The binder covers a mostly polar surface of ModA, the tungstate/molybdate/chromate-binding protein, where glutamine-rich helices and loops lie beside strands carrying small hydrophobic patches. There are no binding measurements here: every structure and outcome is a computed prediction.

Target sequence: MTTRLPQLLLALLASAVSLAASADEVQVAVAANFTAPIQAIAKEFEKDTGHRLVAAYGATGQFYTQIKNGAPFQVFLSADDSTPAKLEQEGEVVPGSRFTYAIGTLALWSPKAGYVDAEGEVLKSGSFRHLSIANPKTAPYGLAATQAMDKLGLAATLGPKLVEGQNISQAYQFVSSGNAELGFVALSQIYKDGKVATGSAWIVPTELHDPIRQDAVILNKGKDNAAAKALVDYLKGAKAAALIKSYGYEL

Starting minibinder, 65 residues: QAHPYLRFLFDEFIRLQEELANLDEDDDDYDIRRDSLIDQMYQTAQQMQQFLYYYPGYSLEDLFQ

A model of the two together, with the target as the first chain:
Amino acid sequence: MTTRLPQLLLALLASAVSLAASADEVQVAVAANFTAPIQAIAKEFEKDTGHRLVAAYGATGQFYTQIKNGAPFQVFLSADDSTPAKLEQEGEVVPGSRFTYAIGTLALWSPKAGYVDAEGEVLKSGSFRHLSIANPKTAPYGLAATQAMDKLGLAATLGPKLVEGQNISQAYQFVSSGNAELGFVALSQIYKDGKVATGSAWIVPTELHDPIRQDAVILNKGKDNAAAKALVDYLKGAKAAALIKSYGYEL
Amino acid sequence: QAHPYLRFLFDEFIRLQEELANLDEDDDDYDIRRDSLIDQMYQTAQQMQQFLYYYPGYSLEDLFQ
């Protein structure tokens, strides 16, 4: 009897340590436009809570397919509201967890100073060979770019010039690498603290596309993870709001 | 044996590799299409590596059993 008690205590201690270690992290699917903001938030989140945010980046539509195929994500930060709503209808999310964490802004950008005017007239009169967009089927910023070109009556003219990235990060990379002279990007990729950091941009007027309402959800795999709830609560807080606004989002 | 997500990512990587091999080098946009597929393969590989890092009970060898 006495020789078994220490072994049971060691087993219980080992189990407790394992549970504590796994409760410190949250697996997050992050829409690619939110890469820089979530990295800044993750740093402050870990400092304030002790929880680690483990991010994967990609297009919203790609994450939908991955989640339906058993991806281990616990929180999803979408670039639209319709994909989280669809996951909610399909029973893939913790009920009541869906909320809008940011409203995105579309920009037309070039790394070359003076190339993109403040009115976007370069779309009509420019002699560029390639215009970058994200895939409109999987990336909400790509859909918004298509809507803007349609409302301007430029879809037929610009169509032959389009080069399509699989997500908004790739669309940005085509422009930053010189594979395209300009492109539709998320404002967050070029903007910090009230200004476009480099190059030239046109902030696309909101009436030219549907709102880019970015919703978050806790996925079923995150329902019992305290770090997942802590992250969602943190995103609703003033510190996260200030960081999100500093990248050019509305709230 | 193999986790369904790991198998999904592996199948996607193979599909992208086949698509890359089938590109027509004579197309005007070949370089852009090639670079796009390589980047997608890289992102898929990064997702597999992240999965295996956080779920070390699984390995790429699981896909071949």
């Amino acid at each position: 009897m006495t020789t078994r008690l220490p072994q049971l205590l060691l087993a219980l201690l080992a189990s407790a340590v394992s549970l504590a270690a796994s409760a410190d992290e949250v697996q997050v699917a992050v829409a690619a436009n939110f890469t820089a903001p979530i990295q800044a938030i993750a740093k402050e989140f870990e400092k304030d809570t002790g929880h680690r945010l483990v991010a994967a980046y990609g297009a919203t539509g790609q994450f939908y397919t991955q989640i339906k195929n058993g991806a281990p994500f616990q929180v999803f930060l979408s670039a639209d509201d319709s994909t989280p709503a669809k996951l909610e209808q399909e029973g893939e999310v913790v009920p009541g967890s869906r909320f809008t964490y940011a409203i995105g802004t579309l920009a037309l950008w070039s790394p070359k100073a003076g190339y993109v005017d403040a009115e976007g007239e370069v779309l009509k009169s420019g002699s560029f060979r390639h215009l970058s967009i994200a895939n409109p089927k999987t990336a909400p910023y790509g859909l918004a770019a298509t809507q803007a070109m349609d409302k301007l009556g430029l879809a037929a003219t610009l169509g032959p010039k389009l080069v399509e990235g699989q997500n908004i990060s790739q669309a940005y990379q085509f422009v930053s690498s010189g594979n395209a002279e300009l492109g539709f990007v998320a404002l967050s990729q070029i903007y910090k603290d009230g200004k476009v950091a480099t190059g030239s941009a046109w902030i696309v007027p909101t009436e030219l596309h549907d709102p880019i309402r970015q919703d978050a959800v806790i996925l079923n795999k995150g329902k019992d993870n305290a770090a997942a709830k802590a992250l969602v609560d943190y995103l609703k807080g003033a510190k996260a709001a200030a960081l999100i606004k500093s990248y050019g989002y509305e709230l | 044996q193999a986790h369904p997500y790991l198998r999904f990512l592996f199948d996607e990587f193979i599909r992208l590799q086949e698509e890359l091999a089938n590109l027509d080098e004579d197309d005007d946009d070949y370089d852009i299409r090639r670079d796009s597929l390589i980047d997608q393969m890289y992102q898929t590989a990064q997702q597999m590596q992240q999965f295996l890092y956080y779920y070390p009970g699984y390995s790429l060898e699981d896909l071949f059993q």

Every swap is made in the binder, and each design is compared with the parent sequence, meaning the best one so far.

### Design 1: position 36

Serine 36 to tyrosine replaces a small helix 2 residue that hydrogen-bonds to target Gln170. The swap yields a looser predicted binder and is dropped. The tyrosine hydrogen-bonds to target Gln166 and lies against Gln166 and Gln170, but the binder shifts, suggesting that the ring does not fit the existing arrangement.

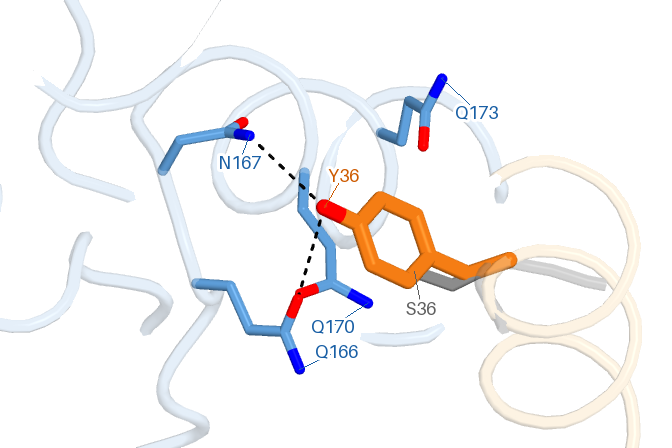
Serine 36 (gray, old binder overlaid on the new pose) to tyrosine (orange), with target Gln166, Asn167, Gln170 and Gln173 in blue. Dashes in these pictures mark polar contacts in a single prediction; the text goes by what most predictions agree on, which may be fewer bonds.

### Design 2: position 40

Glutamine 40 to phenylalanine changes a helix 2 residue resting on target Gln166. Against the parent sequence, the prediction is better, and Phe40 stays. The ring reaches target Gln62 as well as Gln166, probably offering both glutamines a flat face to lie on.

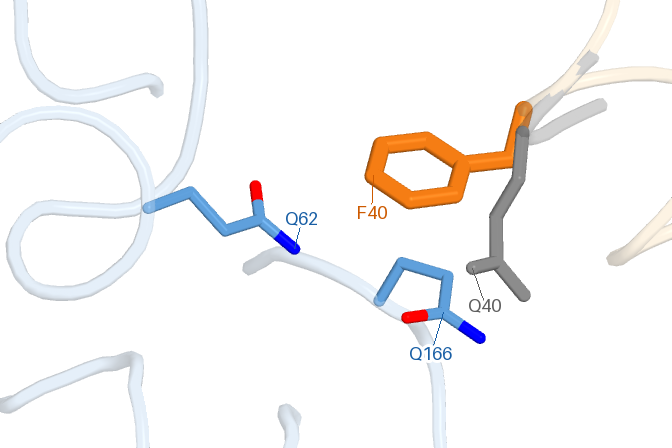
Glutamine 40 to phenylalanine, with target Gln62 and Gln166.

### Design 3: position 35

Aspartate 35 to glutamine alters a helix 2 residue with no steady target contact. With this swap, binding should remain about the same, so Asp35 is retained. The glutamine only grazes target Gln170, apparently too lightly to matter.

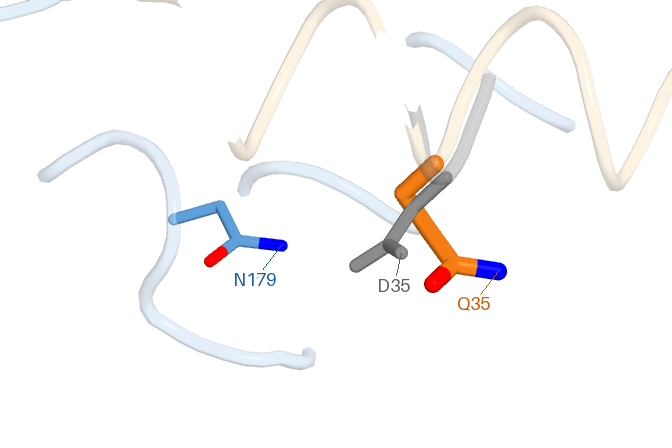
Aspartate 35 to glutamine, with target Asn179.

### Design 4: position 9

Leucine 9 to histidine changes a helix 1 residue that just brushes target Gln66. This yields a far looser predicted binder and is discarded. The binder can no longer be placed confidently, so contacts cannot explain the loss. Leucine may support the binder's own fold in a way polar histidine cannot.

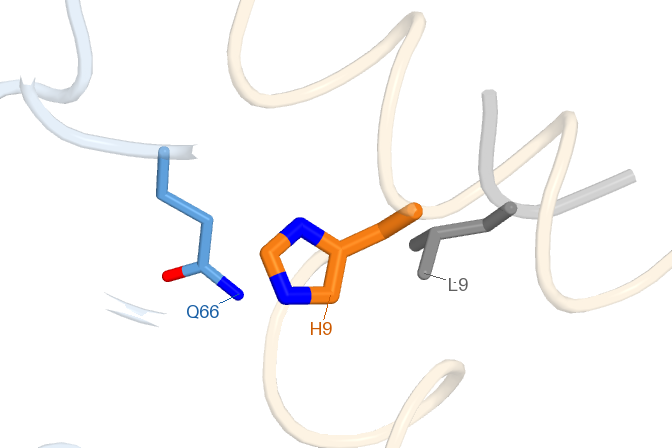
Leucine 9 to histidine, with target Gln66.

### Design 5: position 36 with Phe40

Serine 36 to tyrosine now goes into the Phe40 background, where the serine hydrogen-bonds to target Gln170 and touches Phe174. The prediction improves on the parent sequence, and Tyr36 is kept.

The ring lies along target Glu164, Gly165 and Gln166. Binder Asp35 gains a backbone hydrogen bond with target Gln170, and binder Asp39 moves its hydrogen bond to target Gln166, although the salt bridge from binder Asp28 to target Arg129 is lost. Only Phe40 distinguishes this from design 1, so that neighbor, one helical turn away, probably helps the tyrosine settle.

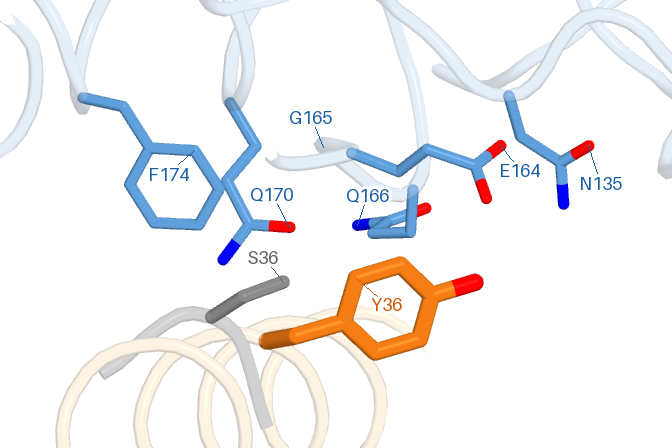
Serine 36 to tyrosine, with target Asn135, Glu164, Gly165, Gln166, Gln170 and Phe174.

### Design 6: position 47

Glutamine 47 to leucine replaces a helix 2 residue hydrogen-bonded to target Gln66. With leucine there, binding is expected to strengthen, and the swap carries forward.

Leu47 only skims target Ala56, Gln66 and Phe73, so the benefit may be indirect. Target Gln66 now hydrogen-bonds to binder Tyr5, while binder Gln43 trades its bonds to target Gln62 and Asn167 for one to the backbone of target Tyr57.

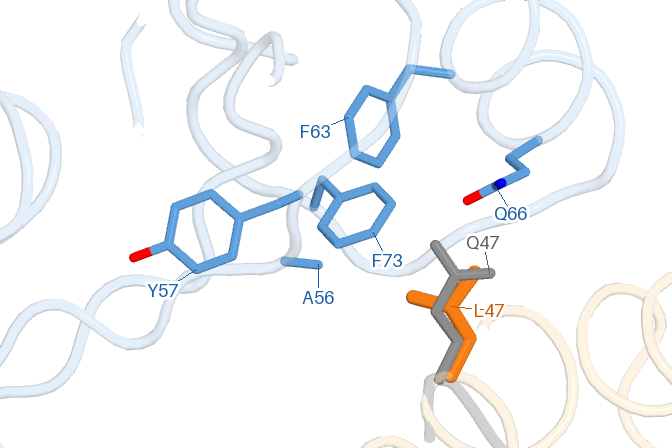
Glutamine 47 to leucine, with target Ala56, Tyr57, Phe63, Gln66 and Phe73.

### Design 7: position 8

Phenylalanine 8 to tryptophan enlarges a helix 1 ring seated on target Thr65, Gln66 and Asn69. The result is a much looser predicted binder, so Phe8 stays. Tryptophan touches the same residues, but binder Asp35 and Asp39 lose contacts with target Gln170. The extra bulk may disturb how helix 2 sits.

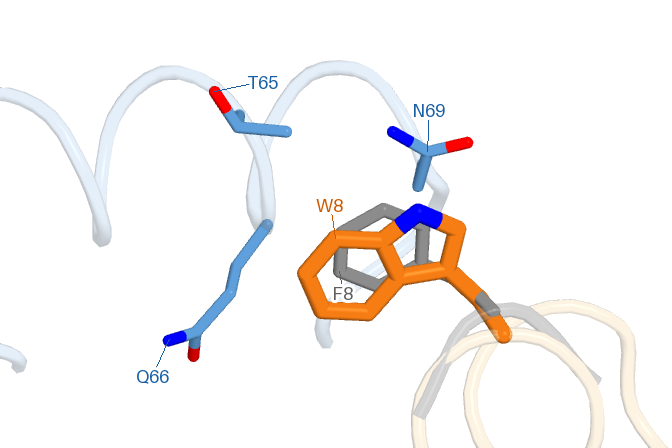
Phenylalanine 8 to tryptophan, with target Thr65, Gln66 and Asn69.

### Design 8: position 40 revisited

Phenylalanine 40 to glutamine puts the original residue in place of the ring spanning target Gln62 and Gln166. This is predicted to be far worse than the parent sequence and is dropped. Glutamine keeps target Gln166 and hydrogen-bonds to Gln170 but misses Gln62, and binder Ile32 leaves target His130. The new bond apparently cannot replace aromatic packing.

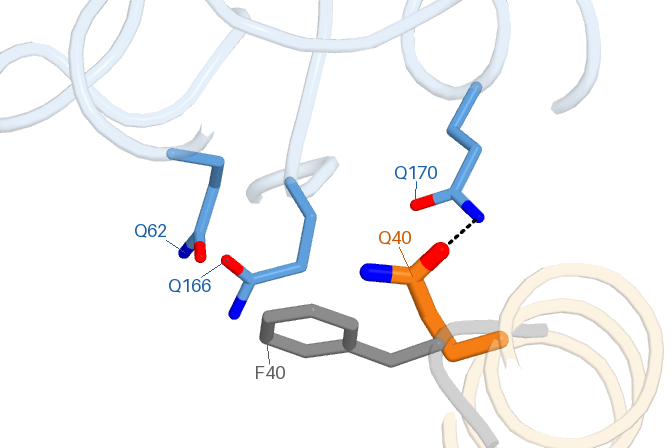
Phenylalanine 40 to glutamine, with target Gln62, Gln166 and Gln170.

### Design 9: position 5

Tyrosine 5 to glycine changes a helix 1 residue that covers target Gln66, Gly70, Ala71 and Pro72, hydrogen-bonding to Gln66 and, backbone to backbone, to Asn69. With glycine, binding is expected to weaken sharply, so Tyr5 remains.

Gly5 hardly reaches target Asn69, and the binder shifts, with its residues 29 and 32 leaving target His130. The ring probably anchors the pose, and glycine may also loosen the helix.

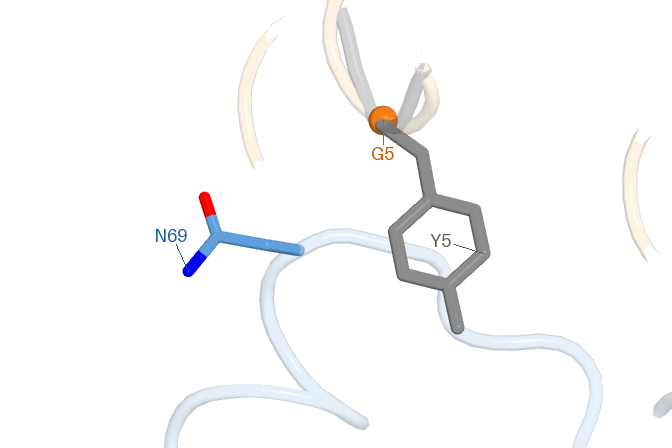
Tyrosine 5 to glycine, with target Asn69 and the old binder overlaid on the new pose.

### Design 10: positions 36 and 39

Tyrosine 36 to asparagine comes with aspartate 39 to histidine, both in helix 2. The tyrosine lies along target residues 164 to 166, while the aspartate hydrogen-bonds to target Gln166 and touches Gln170. The pair yields a looser predicted binder and is not kept.

Asn36 hydrogen-bonds to target Gln170 and touches Phe174, much as serine did, and His39 keeps only target Gln170. Losing the hold around target Gln166 is a plausible cause, though neither swap can be singled out.

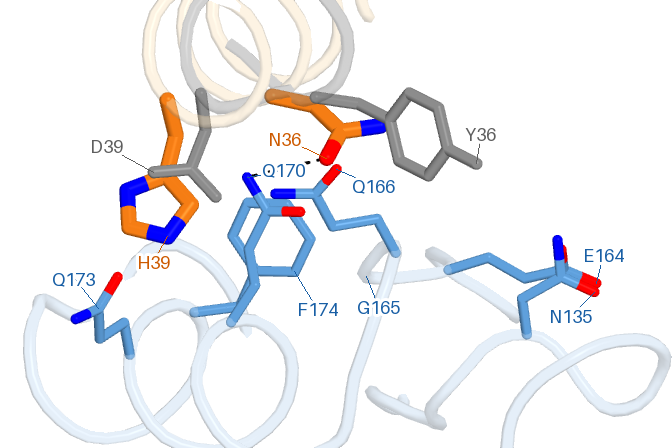
Tyrosine 36 to asparagine and aspartate 39 to histidine, with target residues including Glu164, Gln166, Gln170 and Phe174.

### Design 11: position 50

Glutamine 50 to methionine alters a helix 2 residue in faint contact with target Gln27, Val54, Ala55 and Ala56. Relative to the parent sequence, the prediction is worse, and Gln50 stays. Methionine sits more firmly on target Gln27 and Val54, so the contacts do not explain the decline.

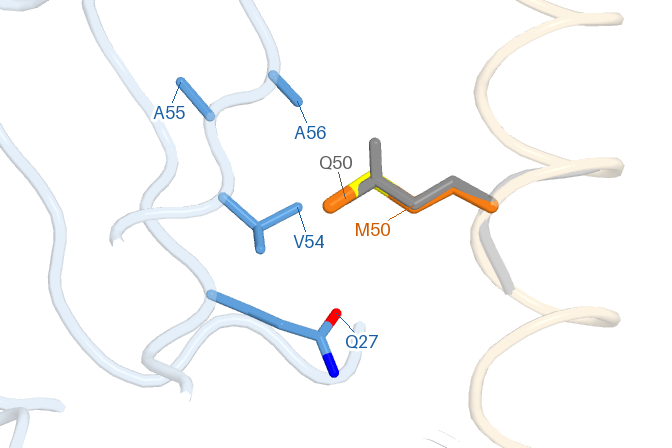
Glutamine 50 to methionine, with target Gln27, Val54, Ala55 and Ala56 and the old binder overlaid on the new pose.

### Design 12: positions 29 and 40

Aspartate 29 to isoleucine is paired with phenylalanine 40 to tyrosine. The aspartate, in a loop, hydrogen-bonds to target His130, and the phenylalanine spans target Gln62 and Gln166. With both applied, modelled binding strengthens, and both carry forward.

Ile29 rests against target His130 and Val163, Tyr40 keeps the ring's partners, and binder Ile32 trades target His130 for Asn179. Hydrophobic packing by the loop may help, but the two contributions cannot be separated.

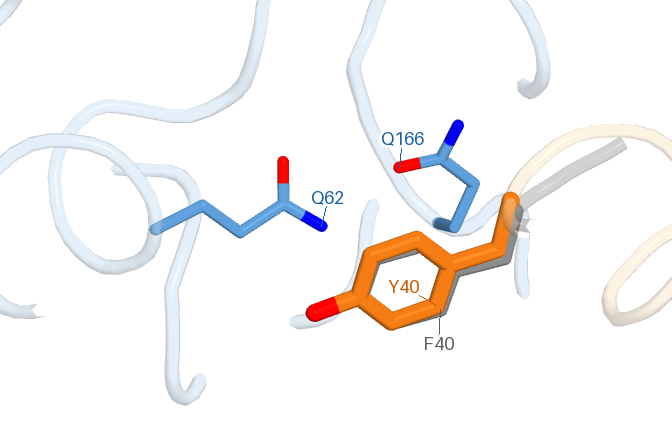
Phenylalanine 40 to tyrosine, with target Gln62 and Gln166.

### Design 13: positions 35 and 39

Aspartate 35 to proline accompanies aspartate 39 to threonine. Asp35 has a backbone hydrogen bond with target Gln170 and touches Phe174, while Asp39 bridges target Gln166 and Gln170. The swaps yield a far looser predicted binder and are discarded.

Pro35 makes no steady contact, Thr39 merely grazes target Gln170, and binder Ile29 loses its packing. Proline may distort helix 2, and threonine may be too short to reach target Gln166.

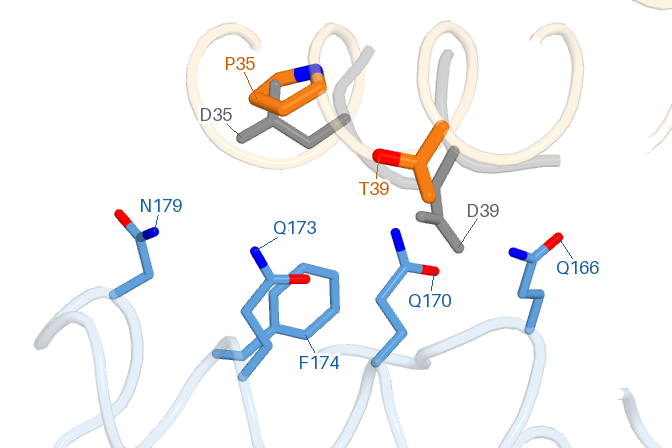
Aspartate 35 to proline and aspartate 39 to threonine, with target Gln166, Gln170, Gln173, Phe174 and Asn179.

### Design 14: positions 29 and 47

Isoleucine 29 to serine comes with leucine 47 to isoleucine. Ile29 sits on target His130 and Val163, and Leu47 skims target Ala56, Gln66 and Phe73. The prediction falls far below the parent sequence, which stands.

The binder shifts: Ser29 meets target Asn179, Ile47 brushes only target Ala56, and binder Tyr36 loses target Glu164 and a hydrogen bond to Asn135. Lost loop packing, a beta-branched residue in the helix, or both could be responsible.

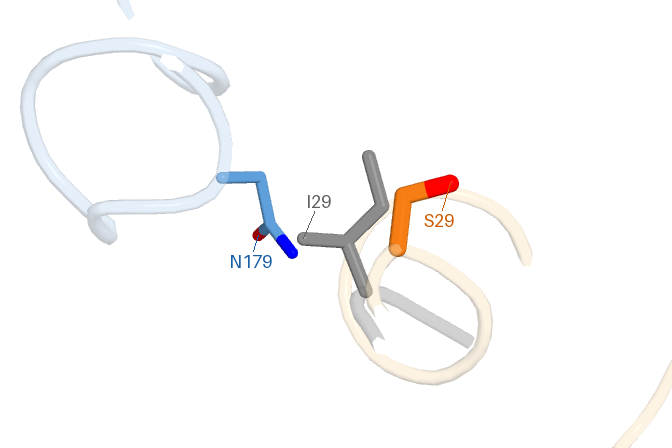
Isoleucine 29 to serine, with target Asn179 and the old binder overlaid on the new pose.

### Design 15: positions 39 and 50

Aspartate 39 to alanine is combined with glutamine 50 to phenylalanine. Asp39 bridges target Gln166 and Gln170, and Gln50 lightly touches the target strands around Val54. With these swaps, binding is expected to weaken greatly, and neither is kept.

Ala39 has no steady contact, Phe50 lies on target Gln27 and Val54, and the pose shifts, costing binder Asp35 and Tyr36 their hydrogen bonds. Either the missing carboxylate or the added bulk might unseat the helix.

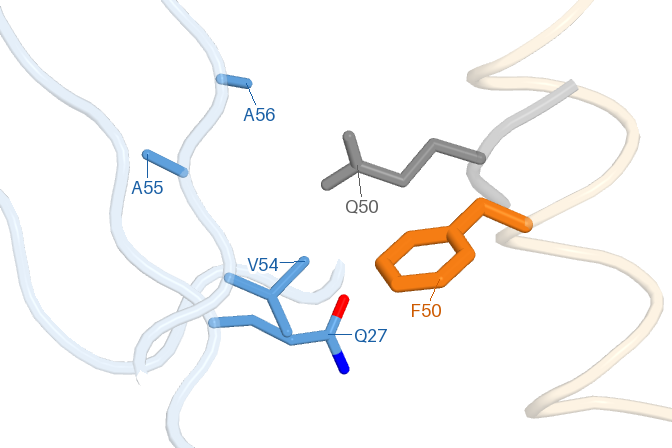
Glutamine 50 to phenylalanine, with target Gln27, Val54, Ala55 and Ala56.

### What the predictions favor

The best overall is design 12, carrying Ile29, Tyr36, Tyr40 and Leu47. It is predicted to be far better than the start, with a confidently modelled interface.

Final sequence: QAHPYLRFLFDEFIRLQEELANLDEDDDIYDIRRDYLIDYMYQTAQLMQQFLYYYPGYSLEDLFQ

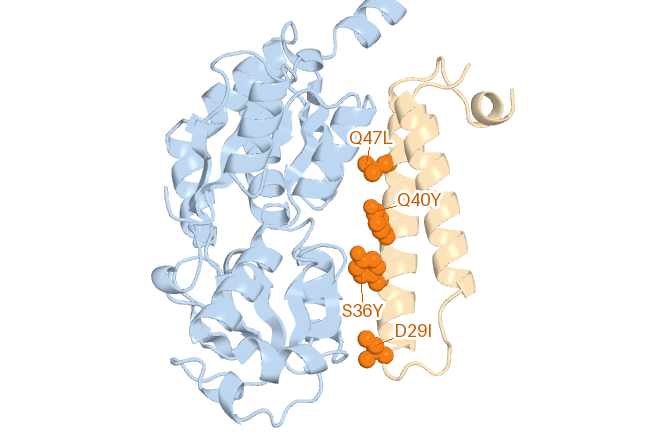
The final complex, with the target pale blue, the binder pale orange and side chains that differ from the start as orange spheres.

On binder helix 1, the predictions favor Tyr5 over the target loop around Pro72, Phe8 against the adjoining target helix, and Leu9 despite its scant contact.

On helix 2, they favor phenylalanine or tyrosine at 40 across target Gln62 and Gln166, Tyr36 once that ring is present, and leucine over glutamine at 47. Binder Asp35, Asp39 and Gln43 supply hydrogen bonds. At one end, binder Ile29 and Ile32 cover the patch around target Val163; at the other, binder Phe51, Tyr54 and Tyr55 cover target Pro72 and Val54.

The predictions disfavor glycine at binder position 5, tryptophan at 8, histidine at 9, glutamine at 40 and methionine at 50. On the weaker evidence of paired swaps, they also argue against serine at 29, proline at 35 and replacing Asp39.